A nanobody against a bacterial thioesterase

The starting design is a 112-residue nanobody that lies across several strands and a neighboring loop of a bacterial thioesterase. All structures and changes in binding described here come from computation, not experiment. Residues are numbered sequentially along each chain, without an antibody numbering scheme.

Target: MARIRLDIPEGLPFVTEVTVRVGDLNYGNHLGNDALLGLLHEARLQFLASLGWSEMDVGGQASIMADAAIVYKSQGRRGDRLRIEVGAGDLTGSGFDVLYRVSQADTGVLVALAKTALVLFDYAQGRPVRLSDDVRARLEGLSA

Starting nanobody: EVQLVESGGGLVQAGGSLRLSCVASGIEDDLLFMAWYRQPPGNERDWVATILRDRIFYADSVKGRFTVSRDNAKNTLYLQMNSLEPEDTATYYCWDDEYDIWGQGTLVTVSS

In silico complex, binder last:
């Protein structure tokens, strides 16, 4: 299998900032790969909130993560301020990609590219569900 | 062009079995996220089963009687239907999540 390549556009519509803390460091004293997933999760929650949603309420429907991909570009260190740009990518029948660009806030140096796929999910029935017209229209409006 | 074509429907007596096939064309990747739905005469389309990677979900009304399987080498999704009942009479559709497309359907009629 070839190395993962992610083509994440610049200018994603939502931006937040996080600071790398000592608890985010791996044994080698750099931002841990697992800790980055936690930072992306927080950024994703903020992005969904900016649309009036949460992971349990995307237009009235819960969601589940179907996959995630991360390409690491440079290391983060304690005290680094990371700029995380978040947006929506490809839509499917029941979900959409969330796209991330992570960079050093002061220098713009790229730290990571990522995408996570969210799928609308009915936890009471234990099944995926299709996007409503309202959710689809909202997401399509972001890439305008 | 991505297309889904269902086949294998027909007339069967109650208690019988049928295997439906859904052949996907124009898809180069594995079939990872697909579903079966059915539309009984005069009713809305009902969810039957979903395959999401290696996880399979079934409607309560078909659990234990229907089995979904997939053959990625043939780009085909299957629905094995056993112990058929007249209430299973419907047009059966397959659906692909990635492209949000439906097949044209295959009619299953279960006689008393």
């Amino acid at each position: 299998m070839a190395r993962i390549r992610l083509d994440i556009p610049e200018g994603l519509p939502f931006v937040t900032e996080v600071t790398v803390r000592v608890g985010d460091l791996n044994y080698g004293n750099h931002l841990g790969n697992d800790a980055l997933l936690g930072l992306l999760h927080e950024a994703r929650l903020q992005f969904l909130a900016s649309l009036g949603w949460s992971e349990m309420d995307v237009g009235g429907q819960a969601s589940i993560m179907a996959d995630a991909a991360i390409v690491y570009k440079s290391q983060g260190r304690r005290g680094d301020r990371l700029r995380i740009e978040v947006g929506a990518g490809d839509l499917t029948g029941s979900g959409f990609d969330v796209l991330y660009r992570v960079s050093q806030a002061d220098t713009g140096v790229l730290v990571a590219l990522a995408k996570t796929a969210l799928v609308l999910f009915d936890y009471a029935q234990g099944r995926p569900v299709r996007l409503s017209d309202d959710v689809r229209a909202r997401l399509e409006g972001l890439s305008a | 062009e991505v297309q889904l074509v269902e086949s294998g429907g027909g007339l069967v007596q109650a208690g019988g079995s049928l295997r439906l096939s859904c052949v996907a064309s124009g898809i180069e990747d594995d079939l990872l996220f697909m579903a079966w739905y059915r539309q009984p005469p005069g009713n809305e389309r009902d969810w039957v089963a979903t395959i999401l990677r290696d996880r399979i979900f079934y409607a309560d009304s078909v659990k234990g009687r229907f089995t979904v399987s997939r053959d990625n080498a043939k780009n085909t999704l299957y629905l094995q239907m056993n112990s058929l009942e007249p209430e299973d009479t419907a047009t059966y559709y397959c659906w692909d999540d990635e492209y949000d497309i439906w097949g044209q359907g295959t009619l299953v009629t279960v006689s008393s």

The binder's CDR3 meets the target's Thr92–Ser94 loop and its Arg130 and Arg136. Phe33 in CDR1 rests on target Ser94, Val119 and Pro128, while CDR2 reaches from target Asp67 to Phe121 and Pro128. In the framework, Trp47 and Trp102 lie against target Arg127 and Arg130, respectively.

The first design, Asp97Gly, alters a CDR3 residue that hydrogen-bonds to the side chains of target Thr92 and Ser94 and the backbone of Gly93 and Ser94. Predicted affinity falls sharply, and no reliable pose emerges. Glycine has no side chain for these bonds and may also loosen CDR3.

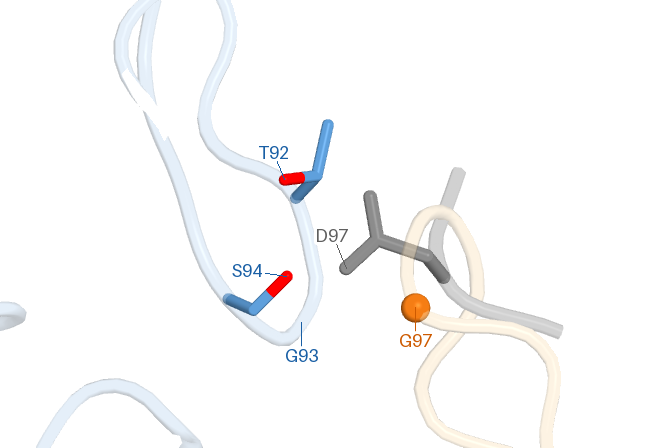
Asp97Gly beside target Thr92, Gly93 and Ser94, with the old side chain gray, the new one orange and target residues blue. Dashes in these pictures mark polar contacts in a single prediction; the text goes by what most predictions agree on, which may be fewer bonds.

Glu98Asp shortens the next CDR3 residue, which only grazes target Leu91 and Thr92. Predicted binding is essentially unchanged. Aspartate keeps both the charge and the marginal contact.

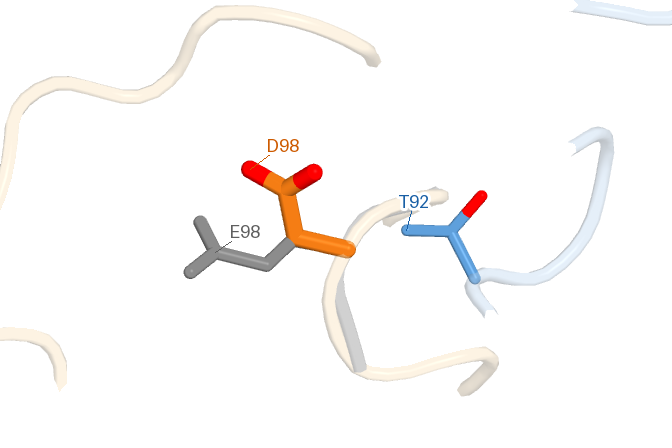
Glu98Asp beside target Thr92.

Thr50Val replaces a CDR2 residue resting on target Pro128. The calculation shows no real preference, so the starting design stays. Valine, similar in shape, also rests on the proline. Binder Leu52 gains contact with that ring while Phe33 loses it, changes that may offset each other.

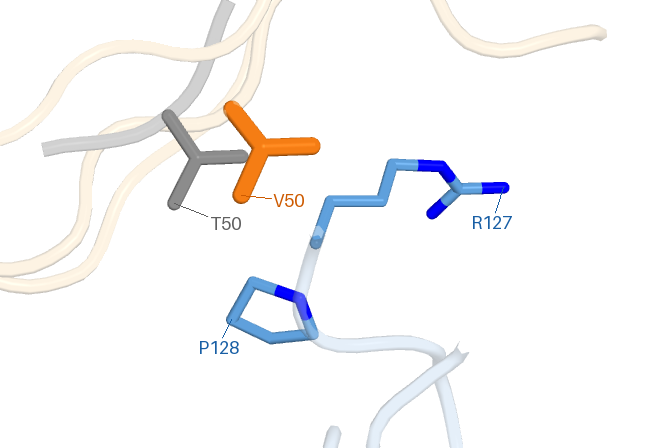
Thr50Val with target Arg127 and Pro128.

Asp97Ser puts a smaller, neutral side chain where aspartate bonds to the target's Thr92–Ser94 loop. The modelled interaction gets stronger, making this the best design so far. The pose shifts: Ser97 forms backbone-to-backbone hydrogen bonds with target Gly93 and Ser94, bonds additionally to Ser94 and touches Pro128. Unlike glycine, serine offers a hydroxyl, and its small size probably lets the backbones pair closely.

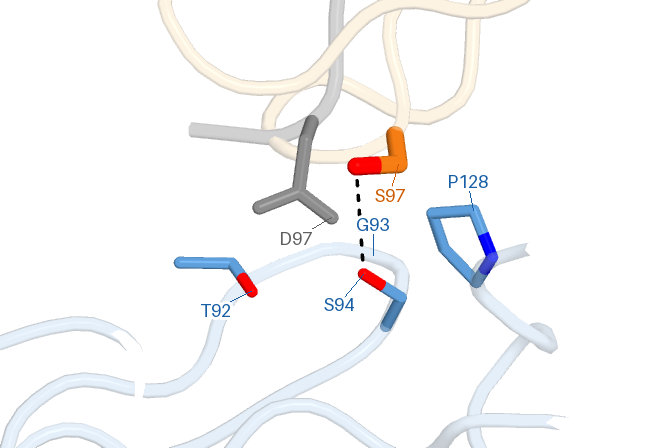
Asp97Ser with target Thr92, Gly93, Ser94 and Pro128.

With Ser97 carried forward, Arg53Leu replaces a CDR2 residue that forms a salt bridge with target Asp67 and a hydrogen bond to the Ala66 backbone. The calculation strongly disfavors it and finds no dependable pose. Leucine's side chain can make neither interaction, which suggests that this strand needs a polar partner.

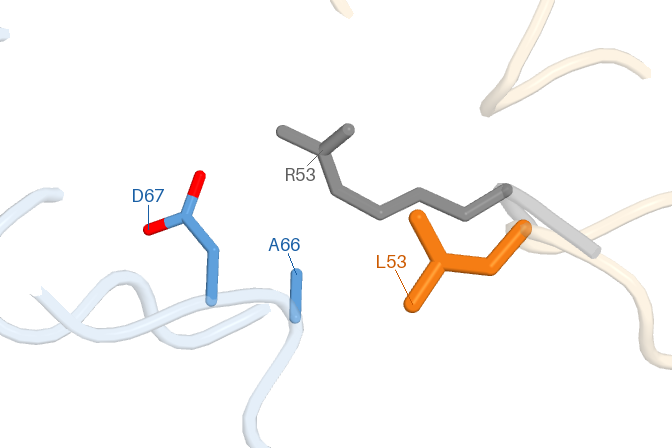
Arg53Leu near target Ala66 and Asp67.

Arg53Tyr/Phe57Val/Asp100Tyr changes that arginine again, along with the CDR2 ring on target Phe121 and Gly126 and the CDR3 aspartate paired with target Arg130. This design is predicted to bind far worse and has no convincing pose. Losing Arg53 could be enough to explain it, but the three effects cannot be separated.

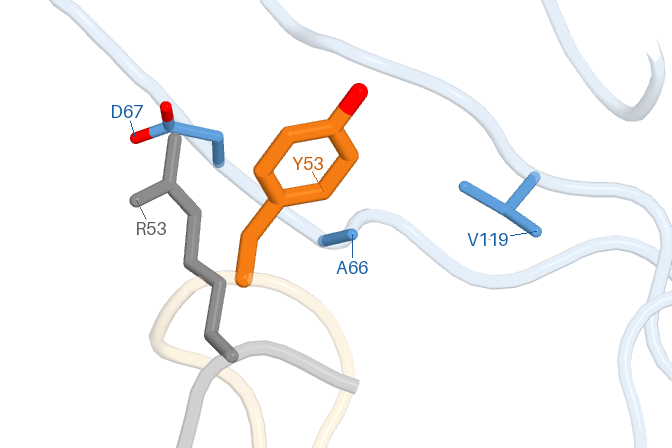
Arg53Tyr with target Ala66, Asp67 and Val119.

Glu98Asp is next made in the Ser97 design, where the glutamate lies against target Thr92 and pairs its backbone with Gly93. Predicted affinity holds about level, and the glutamate is retained. Aspartate preserves both contacts, as expected for a backbone bond, though binder Trp95 loses touch with target Arg130.

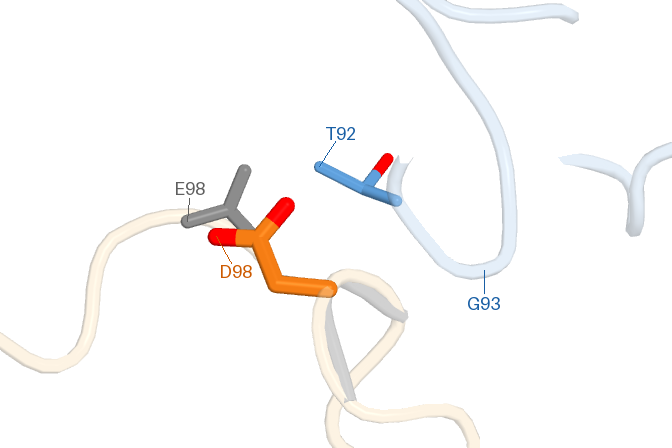
Glu98Asp beside target Thr92 and Gly93.

Ile56Leu changes a CDR2 residue with no lasting contact with the target. The replacement is predicted to stabilize the complex and joins Ser97 in the best design so far. Leucine makes no lasting contact either, so the contacts do not explain the gain; an effect on the shape of CDR2 is possible.

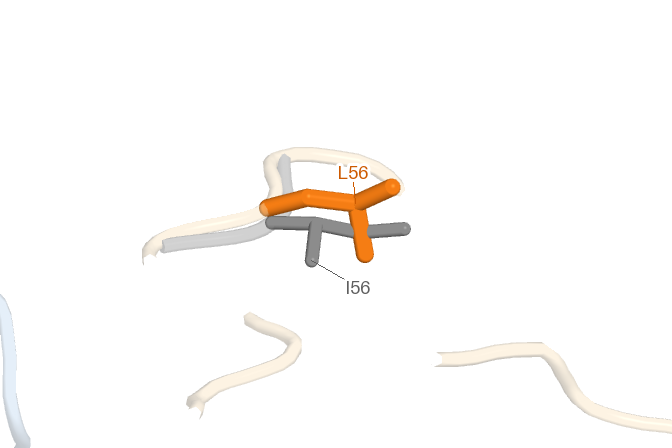
Ile56Leu, with no target residue near enough to draw.

Phe57Tyr/Ser97Asp/Asp100Met alters the ring on target Phe121 and Gly126, the serine bonded to Gly93 and Ser94, and the salt bridge to Arg130. Predicted affinity rises, and this becomes the best design so far, with Leu56 retained. In a shifted pose, Tyr57 lies on target Phe121 and Pro128, Asp97 recovers its hydrogen bonds to the loop, and Met100 covers Thr92 and Gly93. Binder Phe33 regains target Ser94 and Pro128, and Leu52 meets Ala66. Better packing may outweigh the lost salt bridge, although no single replacement can be credited.

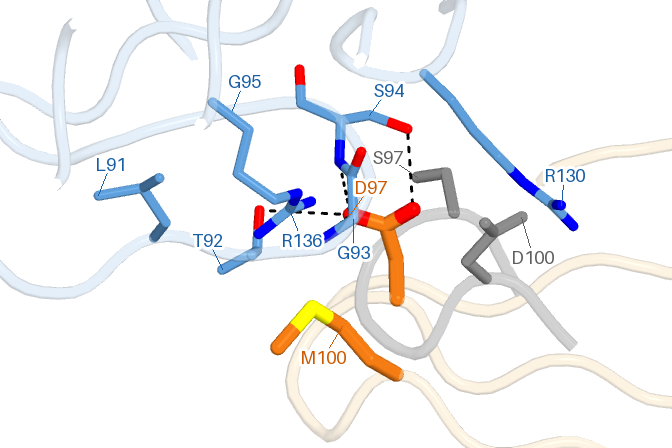
Ser97Asp and Asp100Met with the target's Leu91–Gly95 segment, Arg130 and Arg136.

From there, Phe33Trp enlarges the CDR1 ring seated on target Ser94, Val119 and Pro128. The modelled interaction gets much weaker. Tryptophan keeps Ser94 and Val119 but trades Pro128 for Thr92, suggesting that the larger ring cannot sit in the same place.

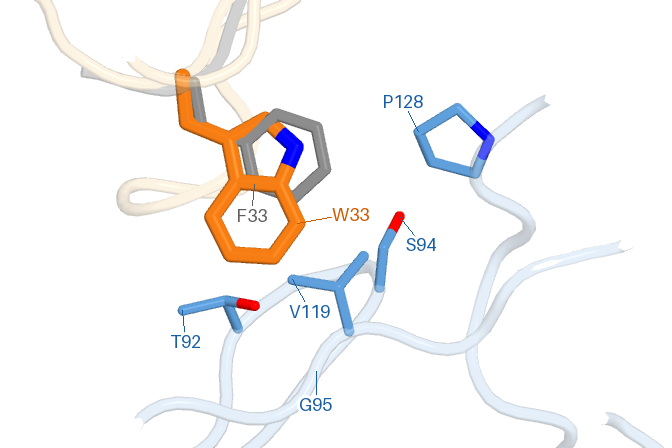
Phe33Trp with target Thr92, Ser94, Gly95, Val119 and Pro128.

Leu31Gly/Phe33Leu/Met100Asp changes a CDR1 leucine without steady target contact, the same phenylalanine, and the methionine over target Thr92 and Gly93. Together they are predicted to destabilize the complex severely. Gly31 remains out of steady contact, Leu33 misses target Ser94, and Asp100 gives up Thr92 while forming salt bridges with Arg130 and Arg136. In CDR2, Leu52 leaves target Ala66 and Val119, and Arg55 loses its bond to the Met65 backbone. The new charge pairs apparently cannot make up for these losses.

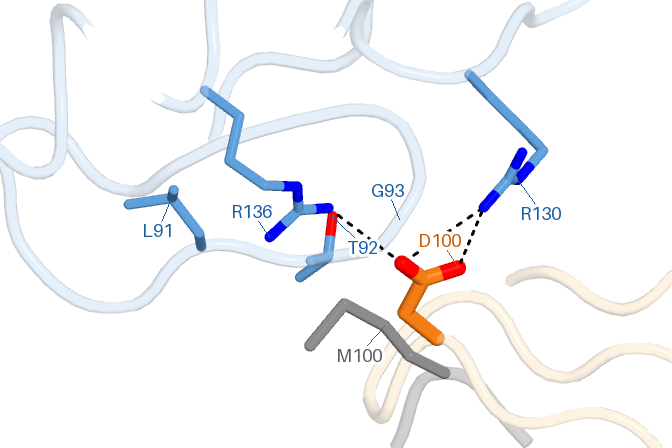
Met100Asp with target Leu91, Thr92, Gly93, Arg130 and Arg136.

Glu98Asp is now made in the Met100 design, where the glutamate merely brushes target Thr92. Here predicted affinity falls. Aspartate brushes the same residue, and the contacts give no clear reason why a previously neutral replacement now carries a cost.

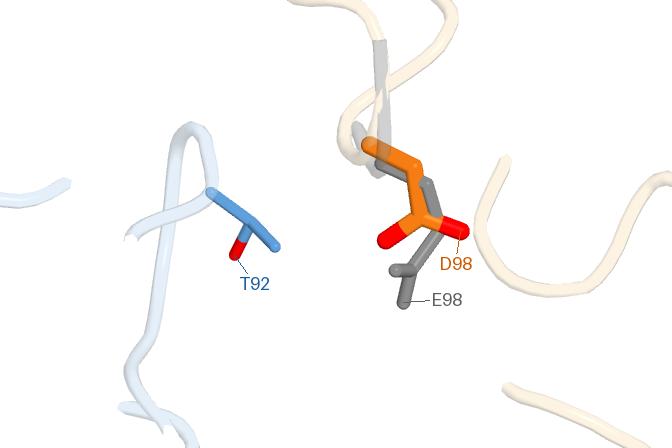
Glu98Asp next to target Thr92.

Phe33Leu/Glu98Asp/Met100Asp combines replacements at the ring on target Ser94, Val119 and Pro128 and at the two CDR3 residues beside Thr92. It is heavily disfavored by the calculation. Asp98 only skims target Leu91 and Thr92. Again Leu33 misses Ser94, Asp100 pairs with both arginines, and binder Leu52 and Arg55 lose contacts. The recurring pattern points to Phe33Leu, Met100Asp or both, without distinguishing them.

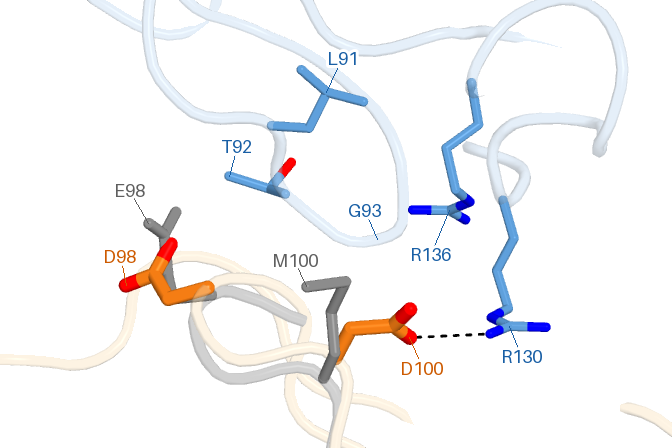
Met100Asp and Glu98Asp with target Leu91, Thr92, Gly93, Arg130 and Arg136.

Arg55Tyr/Asp97Asn/Glu98Leu replaces the CDR2 arginine bonded to the backbone of target Met65 and Ala66, the aspartate bonded to the Thr92–Ser94 loop, and the glutamate grazing Thr92. Predicted binding is far worse, with no trustworthy pose. Two separate polar attachments may be disturbed at once, so the result says little about asparagine alone.

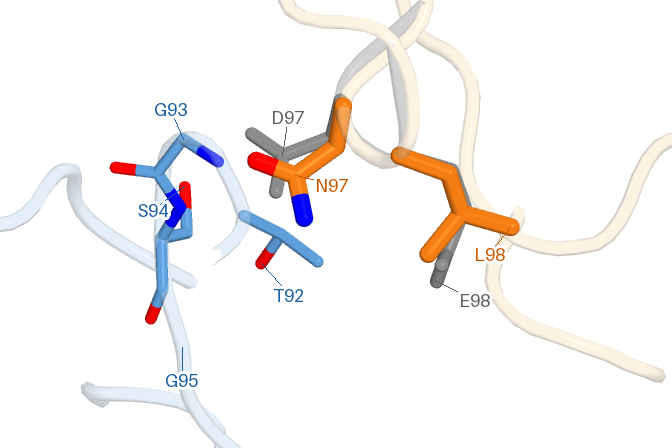
Asp97Asn and Glu98Leu, laid onto the earlier design's pose, with target Thr92, Gly93, Ser94 and Gly95.

Trp95Asp puts an acid in place of the CDR3 ring lying against target Arg130. Predicted affinity drops steeply. Asp95 does form a salt bridge with the arginine, but binder Leu52 loses target Ala66 and Val119, and Tyr57 loses Pro128. A broad aromatic face can shelter arginine and interact with its charge, which probably serves better here than a small carboxylate that is costly to strip of water.

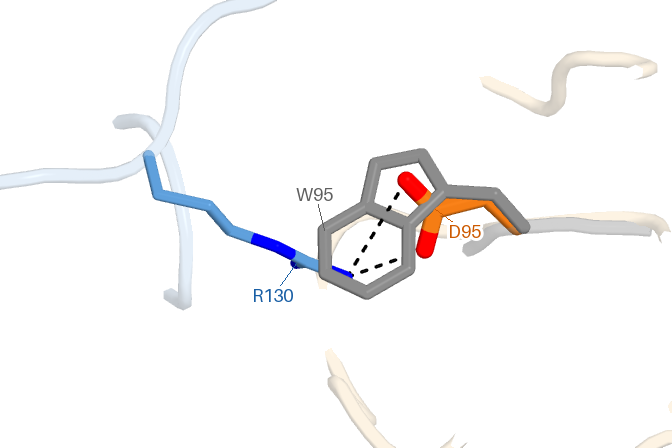
Trp95Asp at target Arg130, with the old binder laid onto the new pose.

Asp97Glu lengthens by one carbon the side chain bonded to the target's Thr92–Ser94 loop. The modelled interaction becomes far weaker, and no pose can be assigned with confidence. Since the charge is the same and both serine and aspartate are accommodated, the likely problem is a polar group held too far from the binder's backbone.

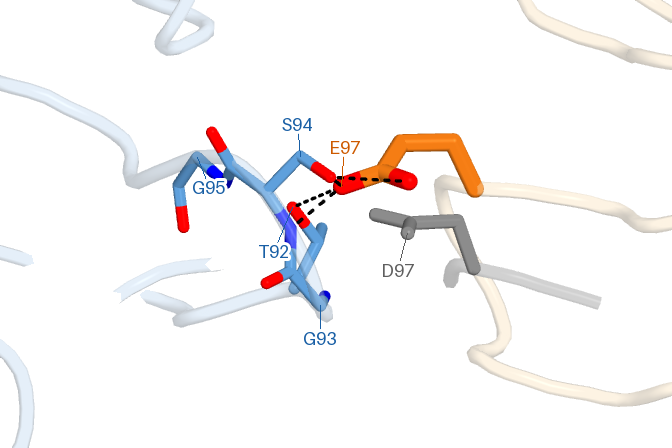
Asp97Glu with target Thr92, Gly93, Ser94 and Gly95.

The best design overall is therefore Ile56Leu/Phe57Tyr/Asp100Met, with position 97 back at its original aspartate. It is predicted to bind far better than the starting design, and its interface is modelled with confidence.

Final nanobody: EVQLVESGGGLVQAGGSLRLSCVASGIEDDLLFMAWYRQPPGNERDWVATILRDRLYYADSVKGRFTVSRDNAKNTLYLQMNSLEPEDTATYYCWDDEYMIWGQGTLVTVSS

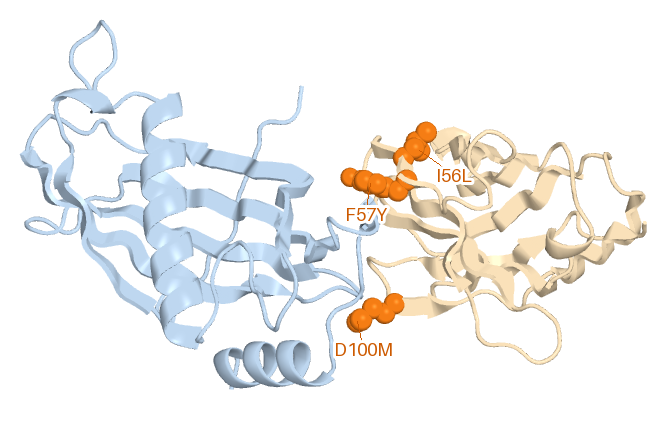
The final complex, with the target pale blue, the binder pale orange and side chains that differ from the start as orange spheres.

For this target, the predictions favor a short hydrogen-bonding side chain at binder position 97, aspartate or serine, against the Thr92–Ser94 loop; glycine and glutamate are to be avoided. They favor Arg53 opposite target Asp67, and the best design also bonds Arg55 to the Met65 and Ala66 backbone. Between these polar attachments, they favor phenylalanine over tryptophan at binder position 33, on target Ser94, Val119 and Pro128, and Trp95 against target Arg130.

Binder Tyr57 on target Phe121 and Pro128, and Met100 on Thr92 and Gly93, are supported only as part of a combination. Leu56 helps for reasons the contacts leave open, and Glu98 is best left alone. Above all, the predictions discourage trading packing side chains for acids simply because target arginines are near: every design that does so gains a salt bridge yet is predicted to bind much worse.